Shaping a nanobody against an ACT domain

A phenylalanine sits on one strand of this target, an ACT domain-containing protein from the PVC group. Around it lie other hydrophobic strand residues, a loop with acidic side chains, and a helix. The binder is a 125-residue nanobody with three variable loops, CDR1 to CDR3.

Target sequence: MGSTLFFLYEDRPGVIGAIGRLLADAHINIEDMRNPHDRETNRSLAILKVNQQVSTEVMERIRTEITARAAFYIKF

Starting nanobody: QVQLQESGGGLVQAGGSLRLSCAASGRTDSTDFGGWFRQAPGKEREFVATIFLNFDVTYYTDSVKGRFTISRDNAKNTVYLQMNSLKPDDTAVYYCAANFLFLYDGNDTDRIDYWGQGTQVTVSS

Predicted starting complex, target first:
């Protein structure tokens, strides 16, 4: 039913906010979130469990806006 | 730029165990994560497990959770898939993959940067 989204990005202010706004614009609710940070590379990984499938268009919009190094999702 | 070599496949009885290895060579310092996919005859390639190498974060598809473990060795050039309590439904060619730039629906393998050649796992009853 839902999906787990992964975004790997260069750590900086505003990224989590942008992800949240873009998901909300698509009427997608975030059920759970983890956001570990790697100090050596200064990259962060946003892991979001959402309650529905996320379209390719929404994923690409998020990837582009946050300039993600990697973006993907796993359906369950 | 990165070459992946799978090994460890074979024939095993149901309930048995296998450990798959994925050795990476070439420019491995640009690899942020790795994973395993599998393809059974007549089916689409499906996601099995992933590990984010610098974060020690793992994810598994539901059908293998609790039975399979993805890990890496200390040299960070090899990713393993330990497969326990194997079932006939686990029969497939297993592929390792690295550095998924993006994979929009979990089965969209056109977006994976590096693939191995595949290793056959056959589980008999």
């Amino acid at each position: 039913m839902g999906s787990t989204l992964f975004f790997l990005y260069e750590d900086r202010p505003g990224v989590i906010g942008a992800i949240g706004r873009l998901l909300a614009d698509a009427h997608i609710n975030i059920e759970d979130m983890r956001n570990p940070h790697d100090r050596e590379t200064n990259r962060s990984l946003a892991i979001l469990k959402v309650n529905q499938q996320v379209s390719t268009e929404v994923m690409e919009r998020i990837r582009t806006e946050i300039t993600a190094r990697a973006a993907f999702y796993i359906k369950f | 730029q990165v070459q992946l070599q799978e090994s460890g496949g074979g024939l095993v009885q149901a309930g048995g165990s296998l450990r798959l290895s994925c050795a990476a060579s070439g420019r491995t310092d640009s690899t942020d994560f790795g994973g395993w996919f599998r393809q059974a005859p007549g089916k689409e390639r499906e996601f099995v497990a992933t590990i984010f190498l610098n974060f020690d974060v793992t994810y598994y598809t539901d059908s293998v959770k609790g039975r399979f473990t993805i890990s890496r060795d200390n040299a960070k050039n090899t990713v393993y898939l330990q497969m326990n309590s194997l079932k006939p439904d686990d029969t497939a060619v297993y592929y390792c993959a690295a550095n998924f730039l993006f994979l929009y629906d979990g089965n969209d393998t056109d977006r994976i940067d590096y693939w191995g050649q595949g290793t056959q796992v056959t589980v008999s009853s």

None of these nanobodies has been made or assayed, so every structure and outcome is a prediction. Numbering runs sequentially along each chain and follows no antibody scheme.

That phenylalanine is the target's F72, and at the start the binder's F33, F52 and F100 all touch it. Each design edits the baseline, the best sequence so far, and is compared with it.

Design 1. Changing F to L at position 33 (CDR1), F to I at 52 (CDR2) and F to S at 100 (CDR3) leaves predicted binding essentially unchanged. L33 keeps the target's F72 but loses A70, I52 retains the target's F6, L45 and F72, and S100 lets go. New hydrogen bonds from CDR3 may offset the losses. The starting sequence remains the baseline.

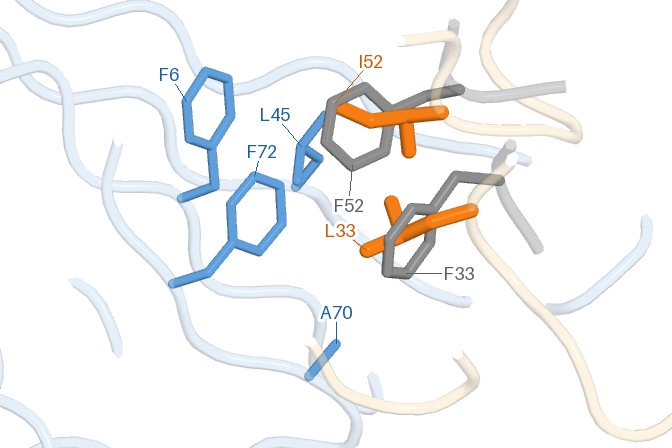
The edits at 33 and 52 beside target F6, L45, A70 and F72, with old side chains gray, new ones orange and target residues blue. These views use one predicted model apiece and draw its polar contacts as dashes; the text goes by what most predictions agree on, which may be fewer bonds.

Design 2. With G to I at position 106 in CDR3, predicted binding is improved. The glycine had no steady contact, whereas isoleucine lies against the target's F72 and I74. The backbones of binder residues 104 and 106 also hydrogen-bond to the target's Y73 backbone, suggesting that the loop both covers hydrophobic surface and pairs with the strand. This becomes the baseline.

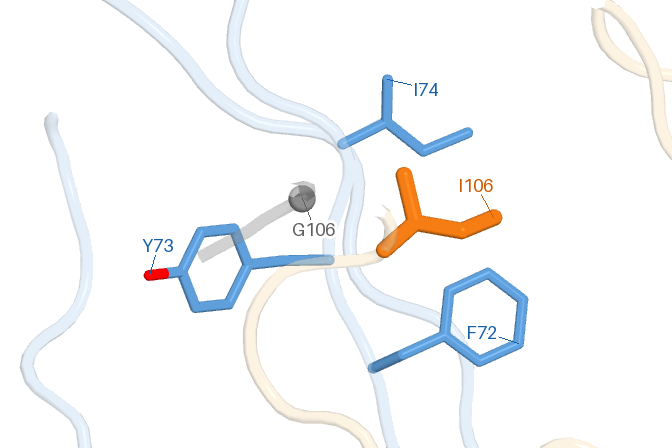
G to I at position 106, with target F72, Y73 and I74.

Design 3. F to D at position 52 in CDR2 reduces predicted binding. Of the target's F6, L45 and F72, aspartate reaches only L45. Placing a charge against this oily patch is probably costly, and the edit is dropped.

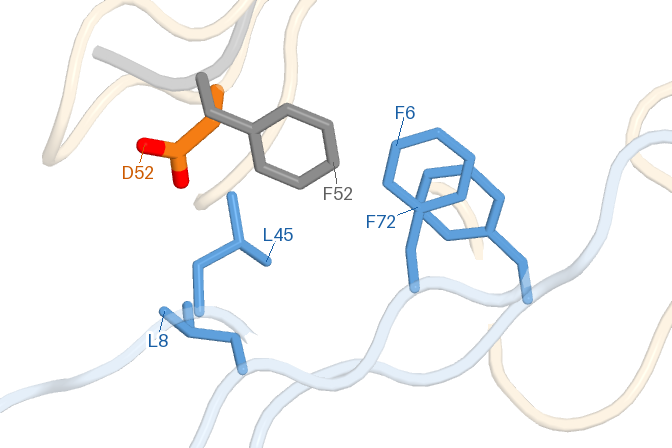
F to D at position 52, with target F6, L8, L45 and F72.

Design 4. F to M at position 52 and N to R at 54 in CDR2, plus L to G at 101 in CDR3, improve predicted binding. M52 holds the target's L45 and F72 but loses F6, and G101 only grazes the A70 that leucine rested on. Where asparagine hydrogen-bonded to the target's D38, arginine forms salt bridges with both D38 and E40. That charge match is a plausible contributor, though no edit is isolated. All three carry forward.

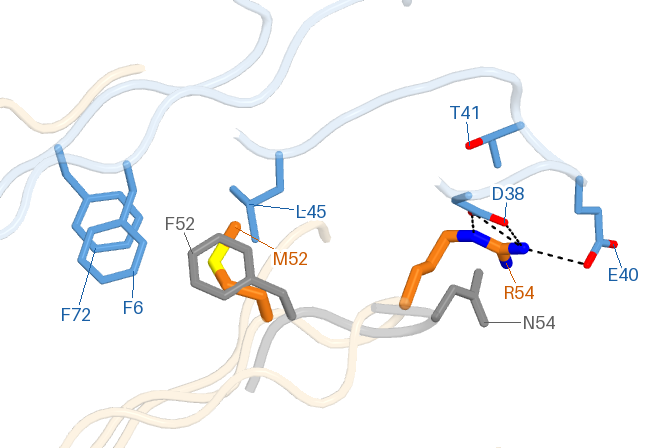
The edits at 52 and 54, with target F6, D38, E40, T41, L45 and F72.

Design 5. After F to T at position 55 and Y to R at 59, both in CDR2, predicted binding is reduced. F55 nestled among the target's L8, P36, H37, D38, S44 and L45, while threonine merely brushes P36 and L45. R59 keeps the target's F6 and I74 but loses T4. Either lost ring could matter, and the baseline stands.

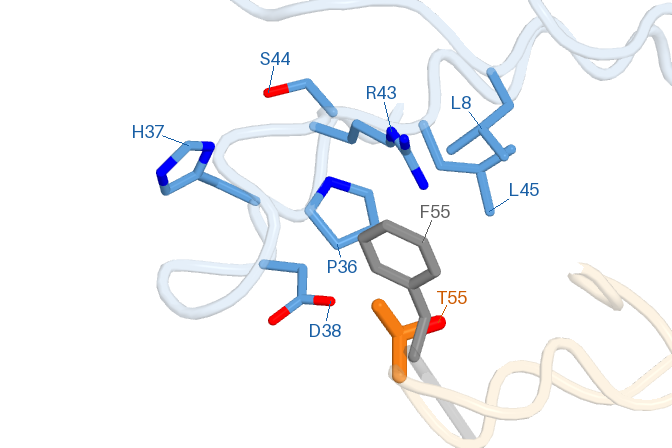
F to T at position 55, with target L8, P36, H37, D38, R43, S44 and L45.

Design 6. G to M at position 34 in CDR1 and Y to G at 104 in CDR3 give improved predicted binding. Position 34 makes no steady target contact either way. Glycine gives up the tyrosine's contacts with the target's T56, M59, E60 and R63, keeping only the backbone bond to Y73. The contacts do not explain the gain, but both edits join the baseline.

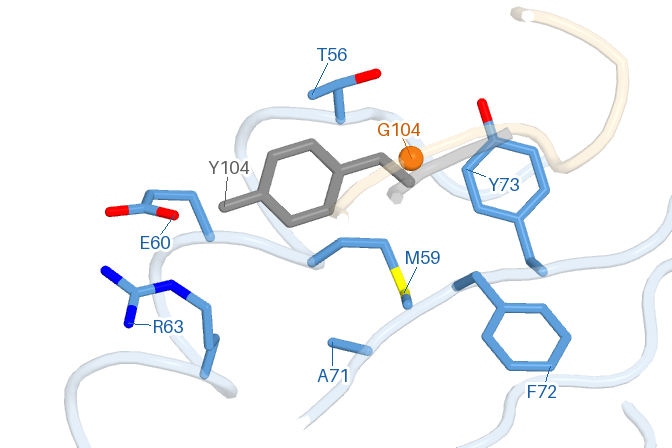
Y to G at position 104, with target T56, M59, E60, R63 and A71 to Y73.

Design 7. Two CDR3 edits, L to Y at position 103 and D to N at 105, reduce predicted binding. Y103 keeps the target's R63 and adds a backbone bond to A71. Neutral N105 still touches the target's Y73 and K75 but lacks aspartate's salt bridge to K75, which may outweigh the addition. Neither edit is kept.

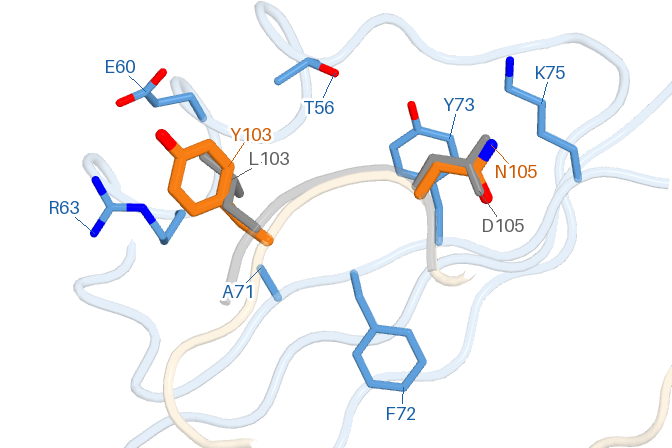
The edits at 103 and 105, with target residues including R63, A71, Y73 and K75.

Design 8. With R to G at position 54 in CDR2, and F to P at 102 and G to F at 104 in CDR3, predicted binding is sharply reduced. G54 forfeits both salt bridges to the target's acidic loop. P102 trades the target's F72 for R63, while F104 picks up F72 and shifts its backbone bond from Y73 to A71. Lost charge pairing and a rearranged CDR3 may both contribute. The baseline holds.

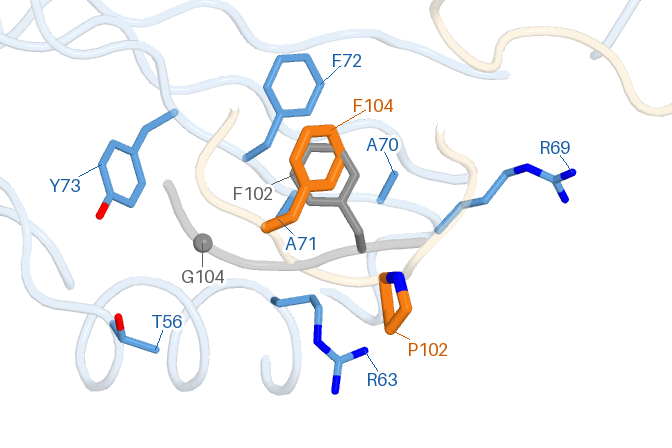
The edits at 102 and 104, with target T56, R63 and R69 to Y73.

Design 9. R to Y at position 54 in CDR2 and G to E at 101 in CDR3 greatly reduce predicted binding. Tyrosine still leans on the target's D38 and T41 but forms no salt bridges, while E101 keeps glycine's backbone bond to the target's R69. As in design 8, losing the positive charge is a likely cause. Both edits are discarded.

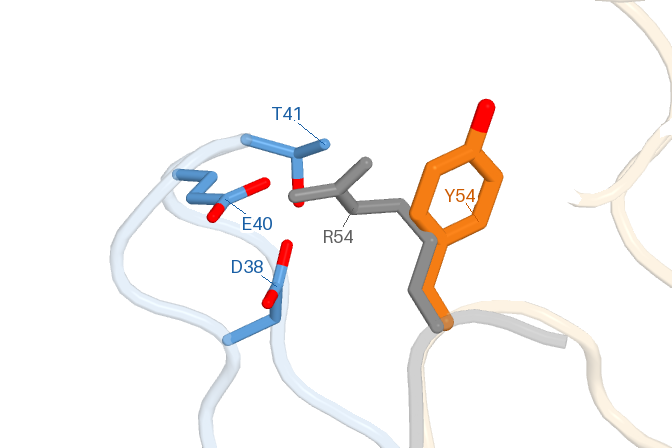
R to Y at position 54, with target D38, E40 and T41.

Design 10. On its own, D to L at position 105 in CDR3 reduces predicted binding. Leucine touches the target's Y73 and K75, but the salt bridge is gone, and the binder's R54 also loses its packing against target E40. Read alongside design 7, this suggests that K75 prefers an acidic partner. D105 stays.

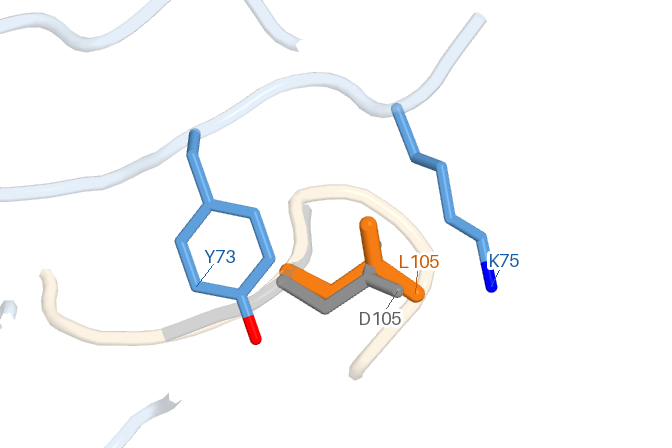
D to L at position 105, with target Y73 and K75.

Design 11. Y to L at position 59 in CDR2 comes with G to Y at 104 in CDR3, and predicted binding is reduced. L59 loses the target's T4 and I47. The restored Y104 hydrogen-bonds to the target's E60 and R63 but no longer pairs with the Y73 backbone. Reaching the helix apparently does not compensate, so the baseline is retained.

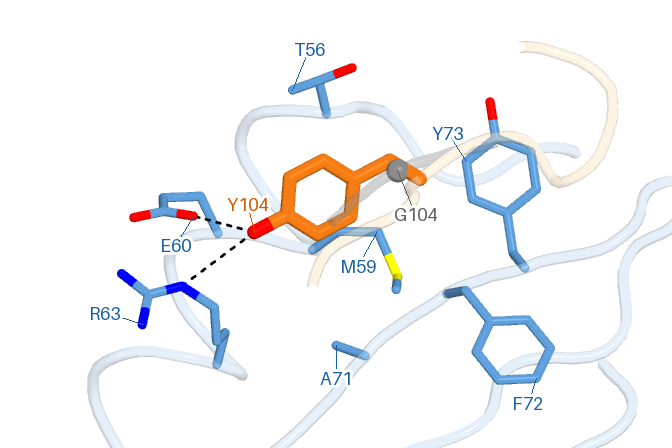
G to Y at position 104, with target T56, M59, E60, R63 and A71 to Y73.

Design 12. Three neighboring CDR3 edits, G to M at position 104, D to E at 105 and I to Y at 106, leave predicted binding much reduced. E105 preserves the salt bridge to the target's K75. However, M104 loses the backbone bond to the target's Y73, and Y106 keeps F72 but misses I74. The larger side chains may fit the strand poorly, and none is adopted.

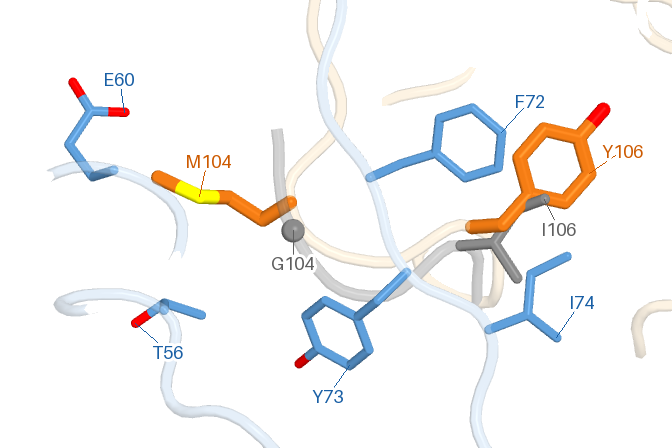
The edits at 104 and 106, with target T56, E60, F72, Y73 and I74.

Design 13. When CDR3 takes G to Y at position 101, F to I at 102 and G to K at 104, predicted binding is reduced. The old residues made backbone bonds to the target's R69, A71 and Y73, and all three disappear. Y101 instead rests on the target's R69 and K104 on T56, while I102 makes only glancing contact. These seem poor substitutes for strand pairing, and the baseline stays.

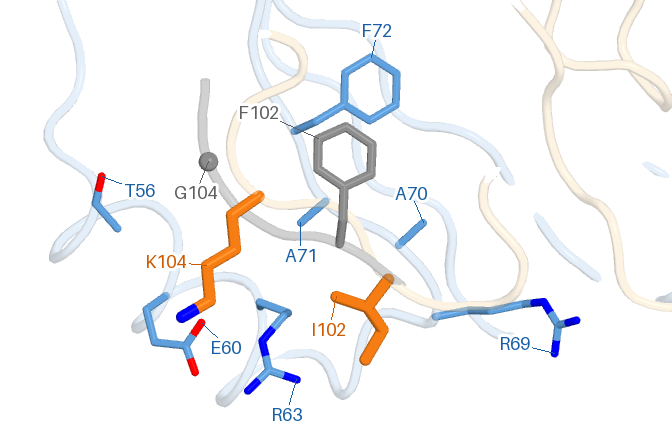
The edits at 102 and 104, with target T56, E60, R63 and R69 to F72.

Design 14. V to I at position 57 in CDR2 and G to S at 104 in CDR3 leave predicted binding about the same. I57 keeps the target's I47 and exchanges L45 for P36. Serine touches the target's T56 and preserves the Y73 backbone bond, so a small side chain appears tolerable here. The baseline does not change.

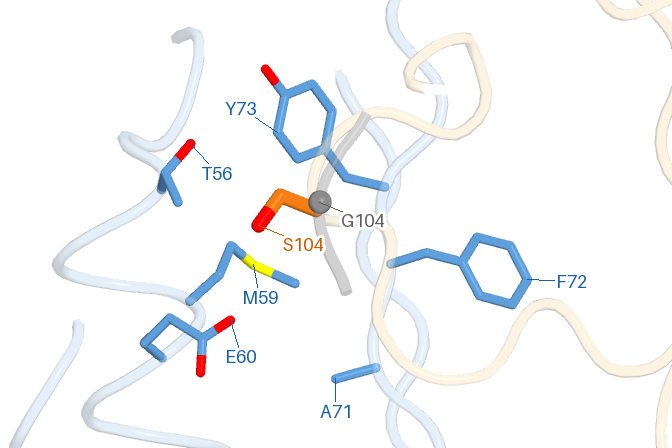
G to S at position 104, with target T56, M59, E60 and A71 to Y73.

Design 15. Pairing F to V at position 55 in CDR2 with F to L at 100 in CDR3 reduces predicted binding substantially. Valine keeps the target's P36, D38 and L45 but loses L8, H37 and S44. Position 100 has no steady contact before or after, so suspicion falls on an underfilled pocket at 55, echoing design 5. Both edits are set aside.

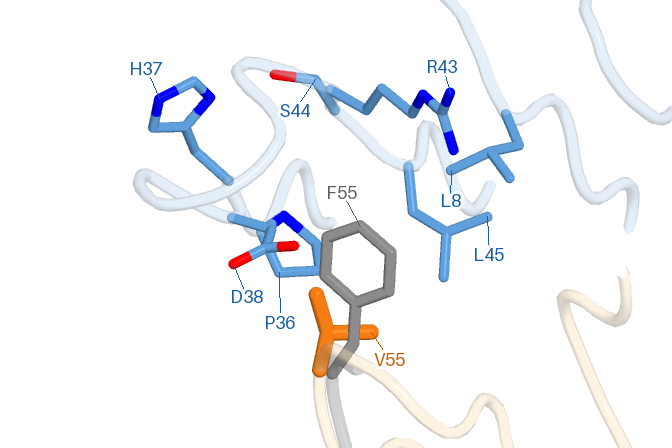
F to V at position 55, with target L8, P36, H37, D38, R43, S44 and L45.

Design 16. With D to S at position 29 in CDR1 and L to P at 103 in CDR3, predicted binding is improved. Neither residue at 29 steadily touches the target. Leucine lay against the target's R63, whereas proline sits on F72. The binder's F100 also regains target F72, and its F33 adds L8 and A70. Proline may stiffen the loop in a useful shape, though the edits cannot be separated. This is the new baseline.

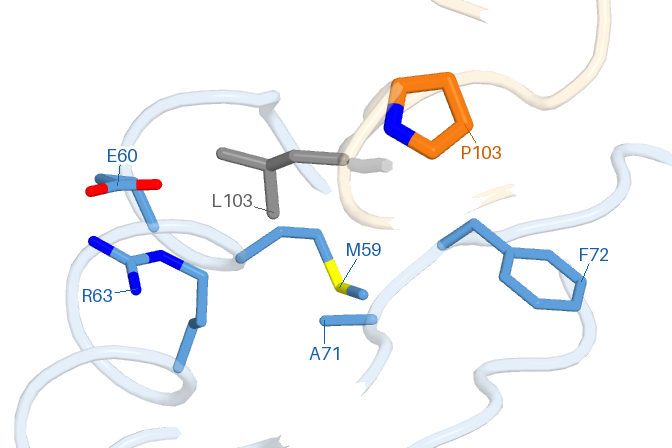
L to P at position 103, with target M59, E60, R63, A71 and F72.

Design 17. D to I at position 32 (CDR1), M to I at 52 (CDR2) and F to L at 100 (CDR3) reduce predicted binding. I32 adds the target's A70 and I52 adds F72, but L100 leaves F72 and the binder's F33 loses target L8 and A70. The new contacts may simply displace better ones, and the edits are dropped.

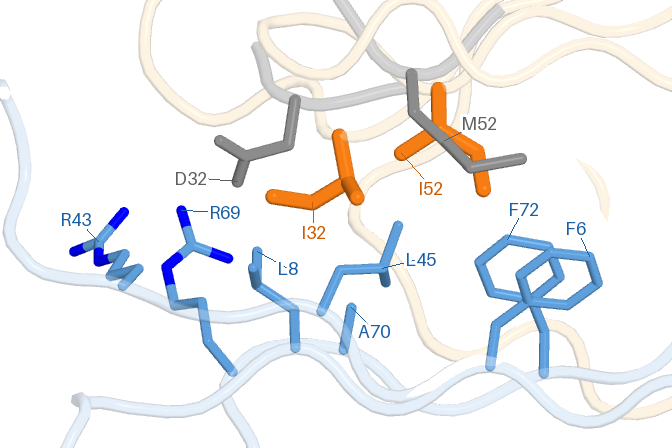
The edits at 32 and 52, with target residues including F6, L8, L45, A70 and F72.

The best overall is design 16, which accumulates the edits from designs 2, 4, 6 and 16. Its modelled interface is confident, and its predicted binding is greatly improved over the start.

Final nanobody: QVQLQESGGGLVQAGGSLRLSCAASGRTSSTDFMGWFRQAPGKEREFVATIMLRFDVTYYTDSVKGRFTISRDNAKNTVYLQMNSLKPDDTAVYYCAANFGFPGDINDTDRIDYWGQGTQVTVSS

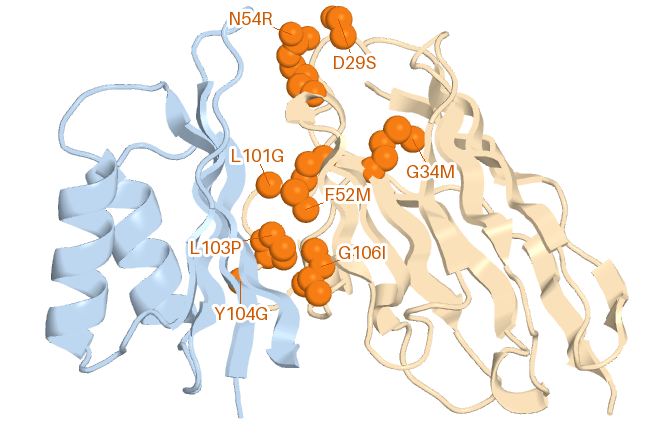
The final complex, with the target pale blue, the binder pale orange and side chains that differ from the start as orange spheres.

The predictions favor hydrophobic cover for this target's strands, with matched charges on either side. The binder's F33, F100, P103 and I106 gather around target F72, with I106 the only gain traced to a single edit. Binder position 52 suits a nonpolar side chain against target F6 and L45, and the rings of binder F55 and Y59 appear worth keeping. The favored charges are arginine at binder position 54, facing target D38 and E40, and aspartate at 105, facing target K75.

The predictions also favor a CDR3 backbone paired with the target's A71 and Y73, with glycine at binder position 101 and glycine or serine at 104. They argue against an acid at 52, a small residue at 55, neutral replacements at 54 or 105, and bulky side chains at 104, although most of these were tried only alongside other edits.